Client: A lysine reaches out from a loop at the edge of this site, beside an exposed strand. The target is a tetratricopeptide repeat protein from Verrucomicrobiota, or possibly one domain of it, and the design is a 67-residue minibinder.

Target: MDILVGASVAELVRDEVYLRSVARVQVKGKTKPVDVFTFTAARGEETDPEFLKWLETYEEALEKFRVRHFTDAKILFSRFLEFYPDDLLAKMYLHRALQYEQAPPDEAWEAIEVFKKK

Starting binder: SNAGLEIEAVKDSDGNVAVLIIEADGKKVTKKDALKALRKALKEAKKSSPKARKKALQAFVDLMEKQ

Modelled complex:
């Protein structure tokens, strides 16, 4: 099991933990999407400083992706994956950046994930 | 209304809770309450092995695959 926090909670705790952007999700029954984050460590705890440094590249890549700069996103996610080739989020976003670079989504697209329940 | 925190459970294909999403459902959530809820949820999540946590993230990513 893993824990994600929404943007409101993330803003309140970001000075206590290292956060990583995961996705913008549409939650069933809500009218607005929620930015969700995971975290890697509490600030001051032992962590991999190299991963935290490369996480900045991941966050830049995701921002480029969200503003439809898919070529830049592709390049930055690829750089991150050179060092962390098994990272699931970066792999997902690189795959999408490659697809959208070739076939951009329509103007209404906002990089919002929808969960379908059975 | 000004309620506190909501917790949304996202389940994997086996019906197990893979991910908990913690967010404010109102306007006045304090940092103290947010940290308390986060620490409690972390304590529960740390009962899972590193392999189980990777599986949980994979299940979450799989639910997002077709956007």
């Amino acid at each position: 099991m893993d824990i994600l926090v929404g943007a409101s909670v993330a803003e309140l705790v970001r000075d206590e933990v290292y956060l990583r952007s995961v996705a913008r999700v549409q939650v069933k029954g809500k009218t607005k999407p929620v930015d969700v984050f995971t975290f890697t460590a509490a600030r001051g705890e032992e962590t991999d400083p190299e991963f935290l440094k490369w996480l900045e590249t991941y966050e830049e890549a995701l921002e480029k992706f969200r503003v439809r700069h898919f070529t830049d996103a592709k390049i930055l996610f690829s750089r991150f994956l050179e060092f962390y080739p098994d990272d699931l989020l970066a792999k997902m976003y690189l795959h999408r950046a490659l697809q959208y670079e070739q076939a951009p989504p329509d103007e209404a697209w906002e990089a919002i994930e929808v969960f379908k329940k059975k | 209304s000004n309620a506190g925190l909501e917790i949304e459970a996202v389940k994997d294909s086996d019906g197990n809770v893979a991910v908990l999403i913690i967010e404010a459902d109102g306007k006045k959530v304090t940092k103290k309450d947010a940290l308390k809820a986060l620490r409690k949820a972390l304590k529960e999540a740390k009962k899972s092995s590193p392999k189980a946590r990777k599986k949980a993230l994979q299940a979450f990513v799989d639910l997002m695959e077709k956007q």

Consultant: All the structures and binding outcomes here are computed predictions, and none comes from a laboratory measurement.

Client: What happens with methionine in place of Ala34, in the binder's first helix?

Consultant: That is expected to reduce affinity greatly. Ala34 rests against the target's Leu12, and the mutant has no reliable bound model. There is probably too little room for a long side chain.

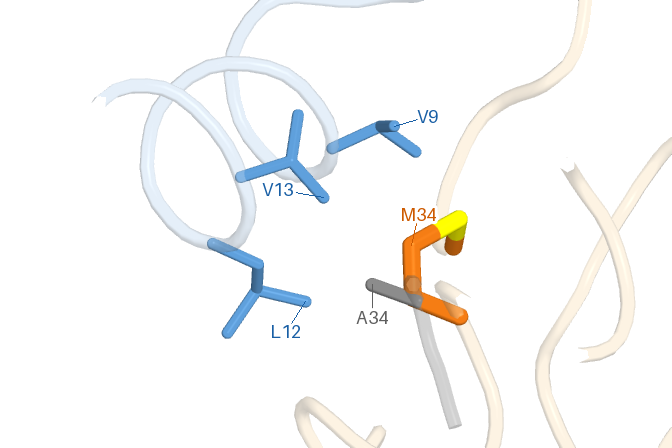
Methionine (orange) in place of Ala34 (gray), with the target's Val9, Leu12 and Val13 in blue. Here and below, any dashes link polar atoms that lie close in one sampled model; the text counts only contacts that most of the models share.

Client: And valine in place of Lys31, in the same helix?

Consultant: Affinity is expected to fall. Lys31 lies against the target's Leu12 and forms salt bridges with its Asp15 and Glu16. The mutant cannot be placed with confidence, plausibly because valine lacks the charge and reach for that acidic pair.

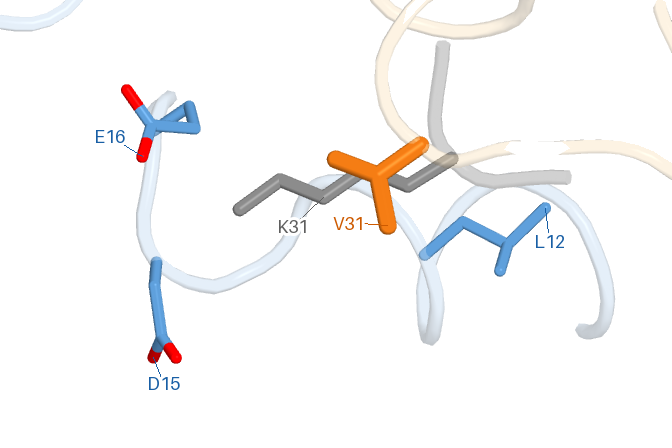
Valine in place of Lys31, near the target's Leu12, Asp15 and Glu16.

Client: What about lysine in place of Glu6, on the first strand?

Consultant: Predicted affinity hardly moves, so the start remains the best design so far. The salt bridge to the target's loop lysine, Lys30, disappears, and the new side chain finds no steady partner. That bridge seems dispensable.

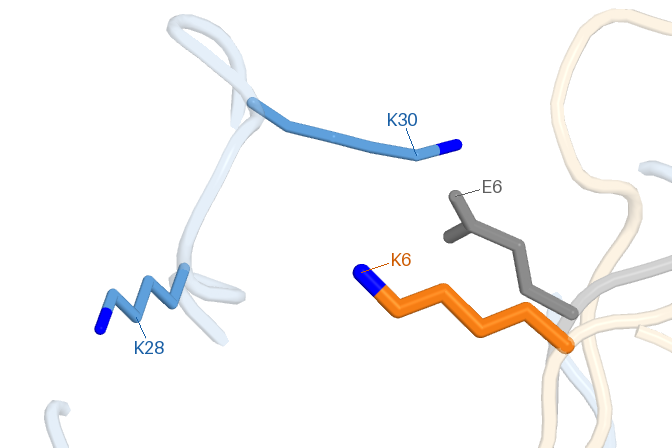
Lysine in place of Glu6, with the target's Lys28 and Lys30.

Client: How does tyrosine in place of Ala41, in the first helix, fare?

Consultant: It is expected to leave affinity about the same and is not kept. Both residues touch the target's Ile3. Elsewhere a hydrogen bond to the target's Ser8 appears while one to its Ala7 goes. The ring apparently fits without adding much.

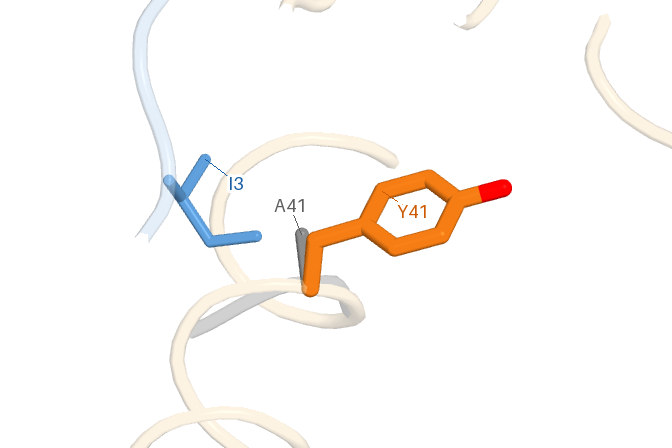
Tyrosine in place of Ala41, beside the target's Ile3.

Client: Suppose that helix has isoleucine in place of both Leu38 and Leu42?

Consultant: No real change in affinity is expected, and the leucines stay. Both originally contact the target's Phe39. Ile38 keeps that contact and adds the target's Val5 and Val13, while Ile42 turns to its Ile3. The strand pairing shifts too, so this looks like an even trade.

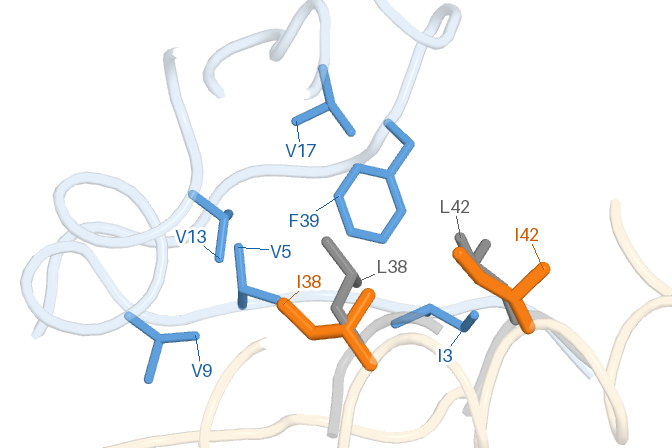
Isoleucine in place of Leu38 and Leu42, with target residues including Ile3, Val5, Val13 and Phe39.

Client: On the second strand, what of glutamate in place of Ile21 with tyrosine in place of Glu23?

Consultant: Together they are expected to reduce affinity sharply. Ile21 sits against the target's Leu4 and Val36, and Glu23 hydrogen-bonds to the target backbone from Ala7 to Val9. No dependable complex emerges for the mutant. A charge on that nonpolar patch could be costly, but the tyrosine may share the blame.

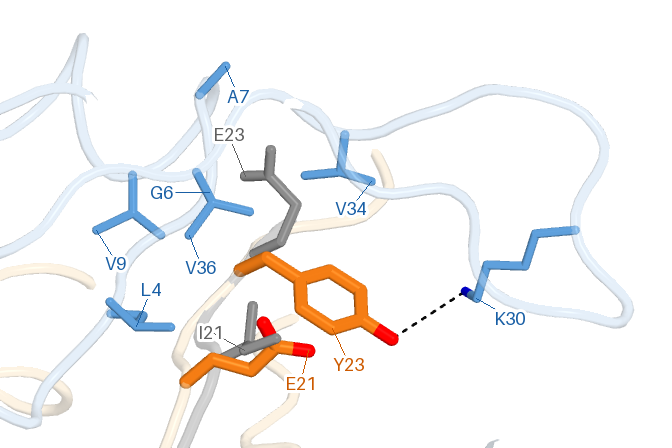
Glutamate in place of Ile21 and tyrosine in place of Glu23, near the target's Leu4, Gly6, Val9 and Val36.

Client: And phenylalanine in place of both Val19, on that strand, and Gln58, in the second helix?

Consultant: This mutant is expected to lose affinity. Val19 meets the target's Leu4 and Gln58 its Leu88, whereas the mutant's position is uncertain. Either ring might crowd its neighbours.

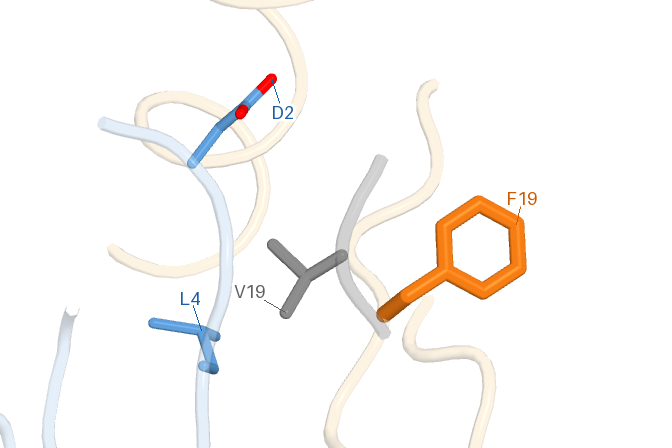
Phenylalanine in place of Val19, with the target's Asp2 and Leu4.

Client: At the binder's tail, what about aspartate in place of Glu65 and histidine in place of Gln67?

Consultant: Expected affinity is much the same, so neither is adopted. Asp65 forms a salt bridge with the target's Arg96, which Glu65 only brushed, but His67 merely grazes the target's Val114, where Gln67 had rested. The gain and loss may cancel.

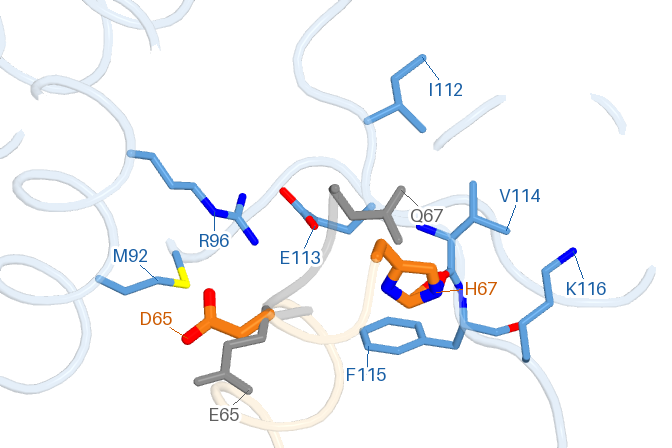
Aspartate in place of Glu65 and histidine in place of Gln67, near the target's Arg96, Glu113, Val114 and Lys116.

Client: What follows from isoleucine in place of Leu57, in the second helix, plus tyrosine in place of Gln67?

Consultant: The pair is expected to reduce affinity. Leu57 leans on the target's Leu88 and Gln67 on its Val114. Without a trustworthy model of the bound mutant, the contacts cannot say which edit is responsible.

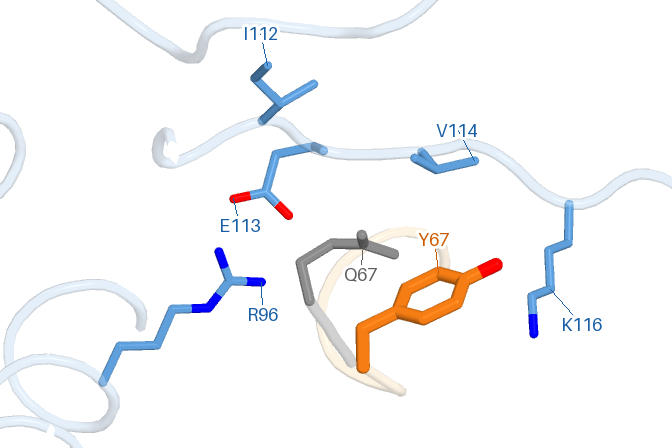
Tyrosine in place of Gln67, with the mutant laid onto the earlier design's pose near the target's Arg96, Val114 and Lys116.

Client: How about lysine in place of Leu42, back in the first helix?

Consultant: Affinity is predicted to hold level, and leucine stays. The lysine keeps contact with the target's Phe39, presumably through its hydrocarbon stem, and adds a salt bridge to its Glu45. Exposed salt bridges often earn little because water competes for the charges.

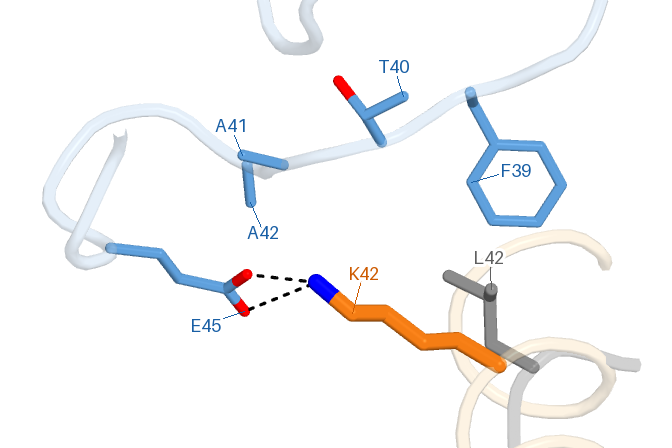
Lysine in place of Leu42, with the target's Phe39 and Glu45.

Client: And methionine in place of Phe60, in the second helix?

Consultant: That is expected to be neutral for affinity and is not carried forward. Methionine reaches the same target residues as the ring, Leu4, Val22 and Phe115, which suggests that hydrophobic bulk matters more here than aromaticity.

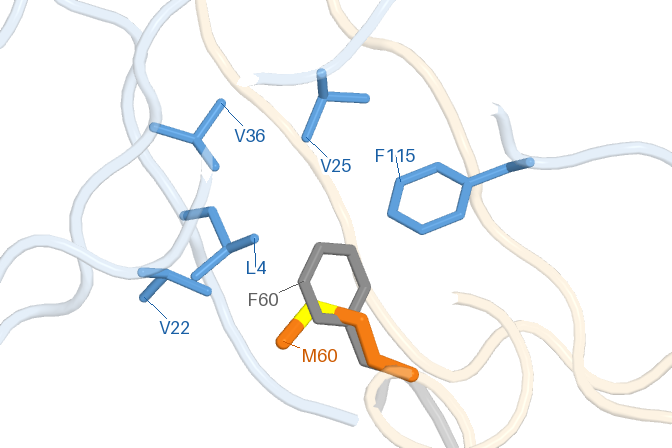
Methionine in place of Phe60, among target residues including Leu4, Val22 and Phe115.

Client: What about phenylalanine in place of both Leu35 and Leu63, one in each helix?

Consultant: A large drop in affinity is expected. Leu35 nestles against the target's Val13 and Glu16, and Leu63 against its Phe115. The mutant finds no convincing placement, so at least one position may be too tight for a ring.

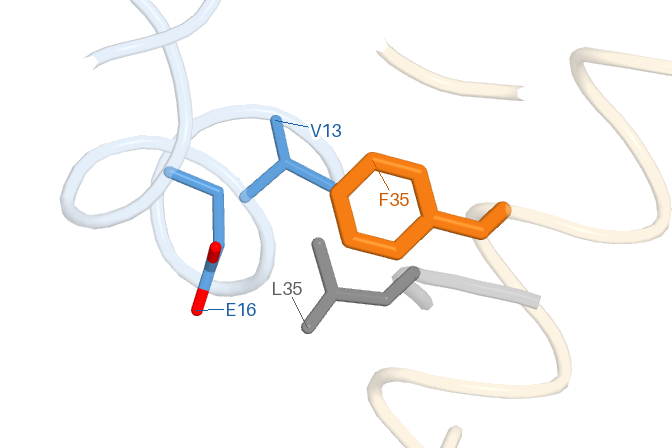
Phenylalanine in place of Leu35, beside the target's Val13 and Glu16.

Client: What does proline in place of Glu23 do on the second strand?

Consultant: It is expected to enhance affinity greatly, and this becomes the best design so far. Glutamate's hydrogen bonds to the target backbone go. Proline instead sits against the target's Val9 and makes a backbone hydrogen bond to its Lys30. The strand pairing also rearranges, with the binder's Val17 and Val19 replacing its Ala18 as backbone partners of the target's Asp2. Proline often disrupts strands, but here its rigid ring may favor a better alignment.

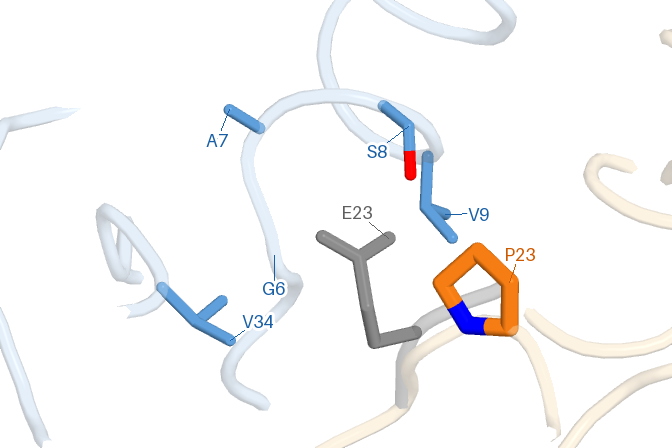
Proline in place of Glu23, with the target's Gly6, Ala7, Ser8, Val9 and Val34.

Client: With Pro23 kept, what about methionine in place of Leu38?

Consultant: Little difference in affinity is expected, so leucine remains. In this design Leu38 touches the target's Val13 and Val17. Methionine keeps both and reaches its Ile3, but the binder's second helix loses contacts with the target's Met1 and Val22, perhaps offsetting that.

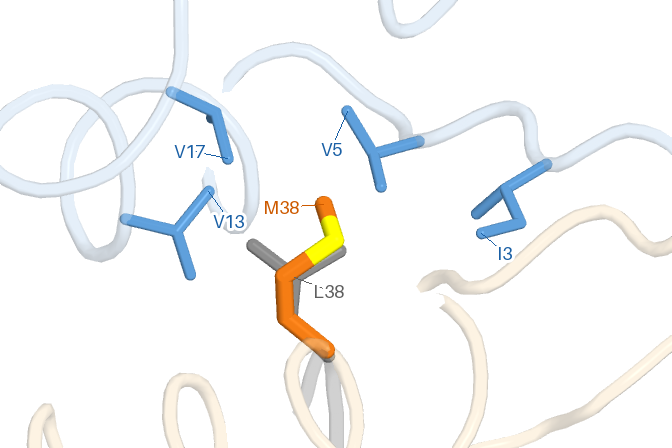
Methionine in place of Leu38, near the target's Ile3, Val5, Val13 and Val17.

Client: And phenylalanine in place of Ala45, further along the first helix?

Consultant: This edit is expected to enhance affinity, and it joins Pro23 in the best design so far. Alanine touches the target's Met1 and Ile3, whereas the ring spans its Ile3 and Phe39. Covering more nonpolar surface probably outweighs a hydrogen bond lost between the binder's Lys66 and the target's Gln99.

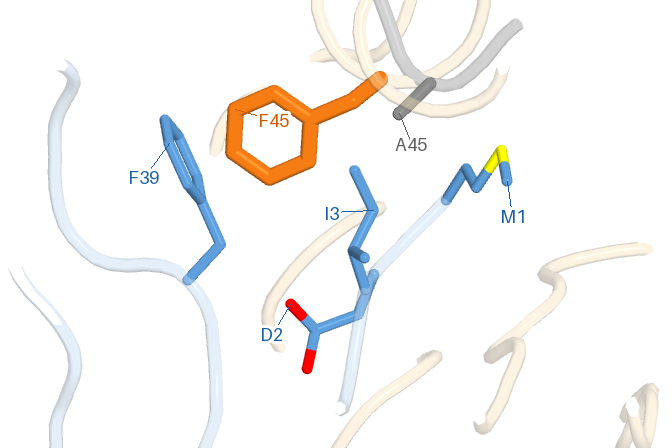
Phenylalanine in place of Ala45, with the target's Met1, Asp2, Ile3 and Phe39.

Client: On that background, what of isoleucine in place of Leu35 with lysine in place of Met64, on the third strand?

Consultant: They are expected to reduce affinity substantially, and both are dropped. Ile35 retains leucine's contacts with the target's Val13 and Glu16. Met64 lay against the target's Ala23, Val25 and Glu113, while Lys64 touches its Met92 and forms a salt bridge with that glutamate. The binder also shifts, gaining backbone bonds near the target's C-terminus and losing contacts at its N-terminus. Lysine seems the likelier cause, though no mutant isolates it.

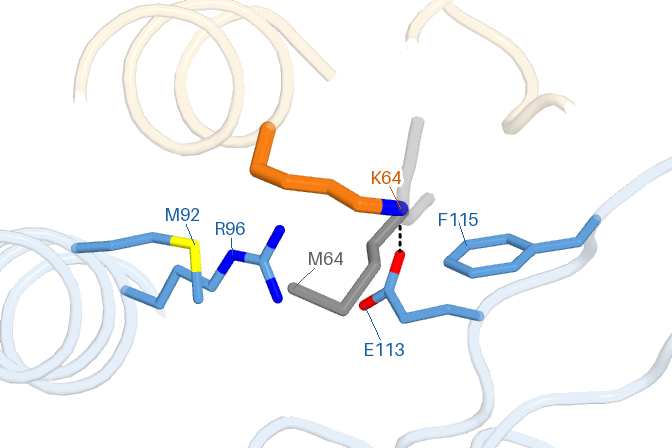
Lysine in place of Met64, with the old binder laid onto the new pose near the target's Met92, Arg96, Glu113 and Phe115.

Client: What about isoleucine in place of Glu8, on the first strand, and alanine in place of Lys66, on the third?

Consultant: Enhanced affinity is expected, so both enter the best design so far. Position 8 only skims the target before and after. Lys66 brushed several target residues, including Arg96, while Ala66 makes a backbone hydrogen bond to the target's Glu113. Removing a positive charge near that arginine may let the strand settle, but the credit belongs to the pair.

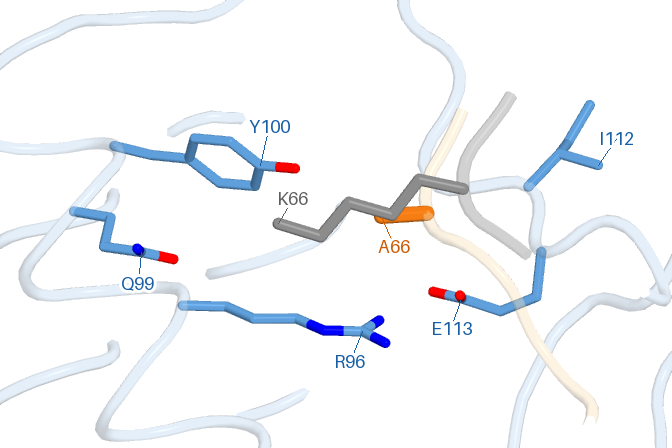
Alanine in place of Lys66, near the target's Arg96, Gln99, Tyr100, Ile112 and Glu113.

Client: And asparagine in place of Gln67, at the binder's tip?

Consultant: Affinity is expected to stay about level, so glutamine is retained. Gln67 now pairs with the backbone of the target's Ile112, whereas asparagine only grazes that residue and the target's Trp109. This terminal bond apparently contributes little.

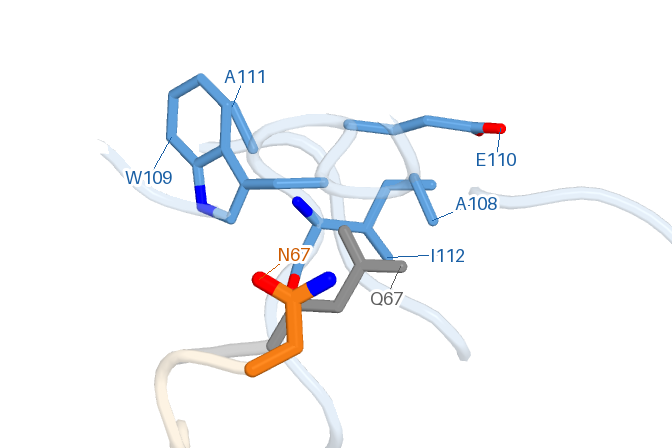
Asparagine in place of Gln67, with target residues including Trp109 and Ile112.

Client: Which design comes out best overall?

Consultant: The one with isoleucine in place of Glu8, proline in place of Glu23, phenylalanine in place of Ala45 and alanine in place of Lys66. Together these are expected to enhance affinity greatly over the start, and the interface is modelled with confidence.

Final binder: SNAGLEIIAVKDSDGNVAVLIIPADGKKVTKKDALKALRKALKEFKKSSPKARKKALQAFVDLMEAQ

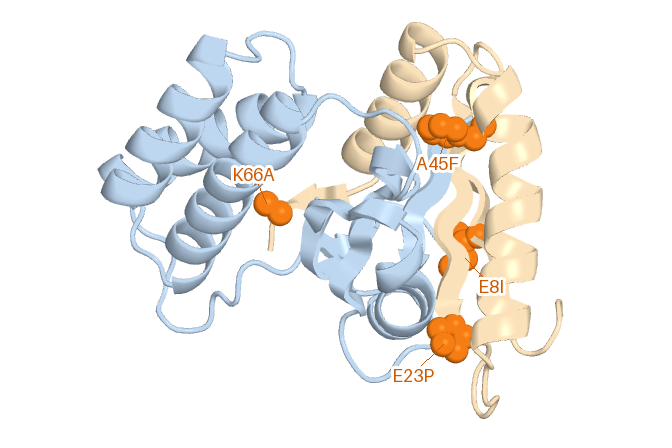
The whole final complex, with the target pale blue, the binder pale orange and the side chains that differ from the start as orange spheres.

Client: So what does this target want from a binder?

Consultant: The predictions favor backbone pairing at both ends of the target, with hydrophobic packing between. The binder's Val17, Val19 and Ile21 pair with the target's Asp2, Leu4 and Gly6, and its tail runs along the target from Ile112 to Lys116. Proline at binder position 23, against the target's Val9, gives the largest predicted gain. An aromatic ring at 45 is favored over the target's Ile3 and Phe39, as is alanine at 66 together with isoleucine at 8.

They also favor keeping a small residue at binder position 34, against the target's Leu12, and lysine at 31, near its Asp15. Binder positions 38 and 60 accept more than one hydrophobic side chain, and 41 and 42 are tolerant too.

What to avoid is less certain where edits came in pairs, but the suspects are charges at binder positions 21 and 64 and aromatic rings at 19, 23, 35, 58 or 63. Adding salt bridges at the rim brings no predicted benefit, so strand pairing and well-fitted nonpolar side chains come first.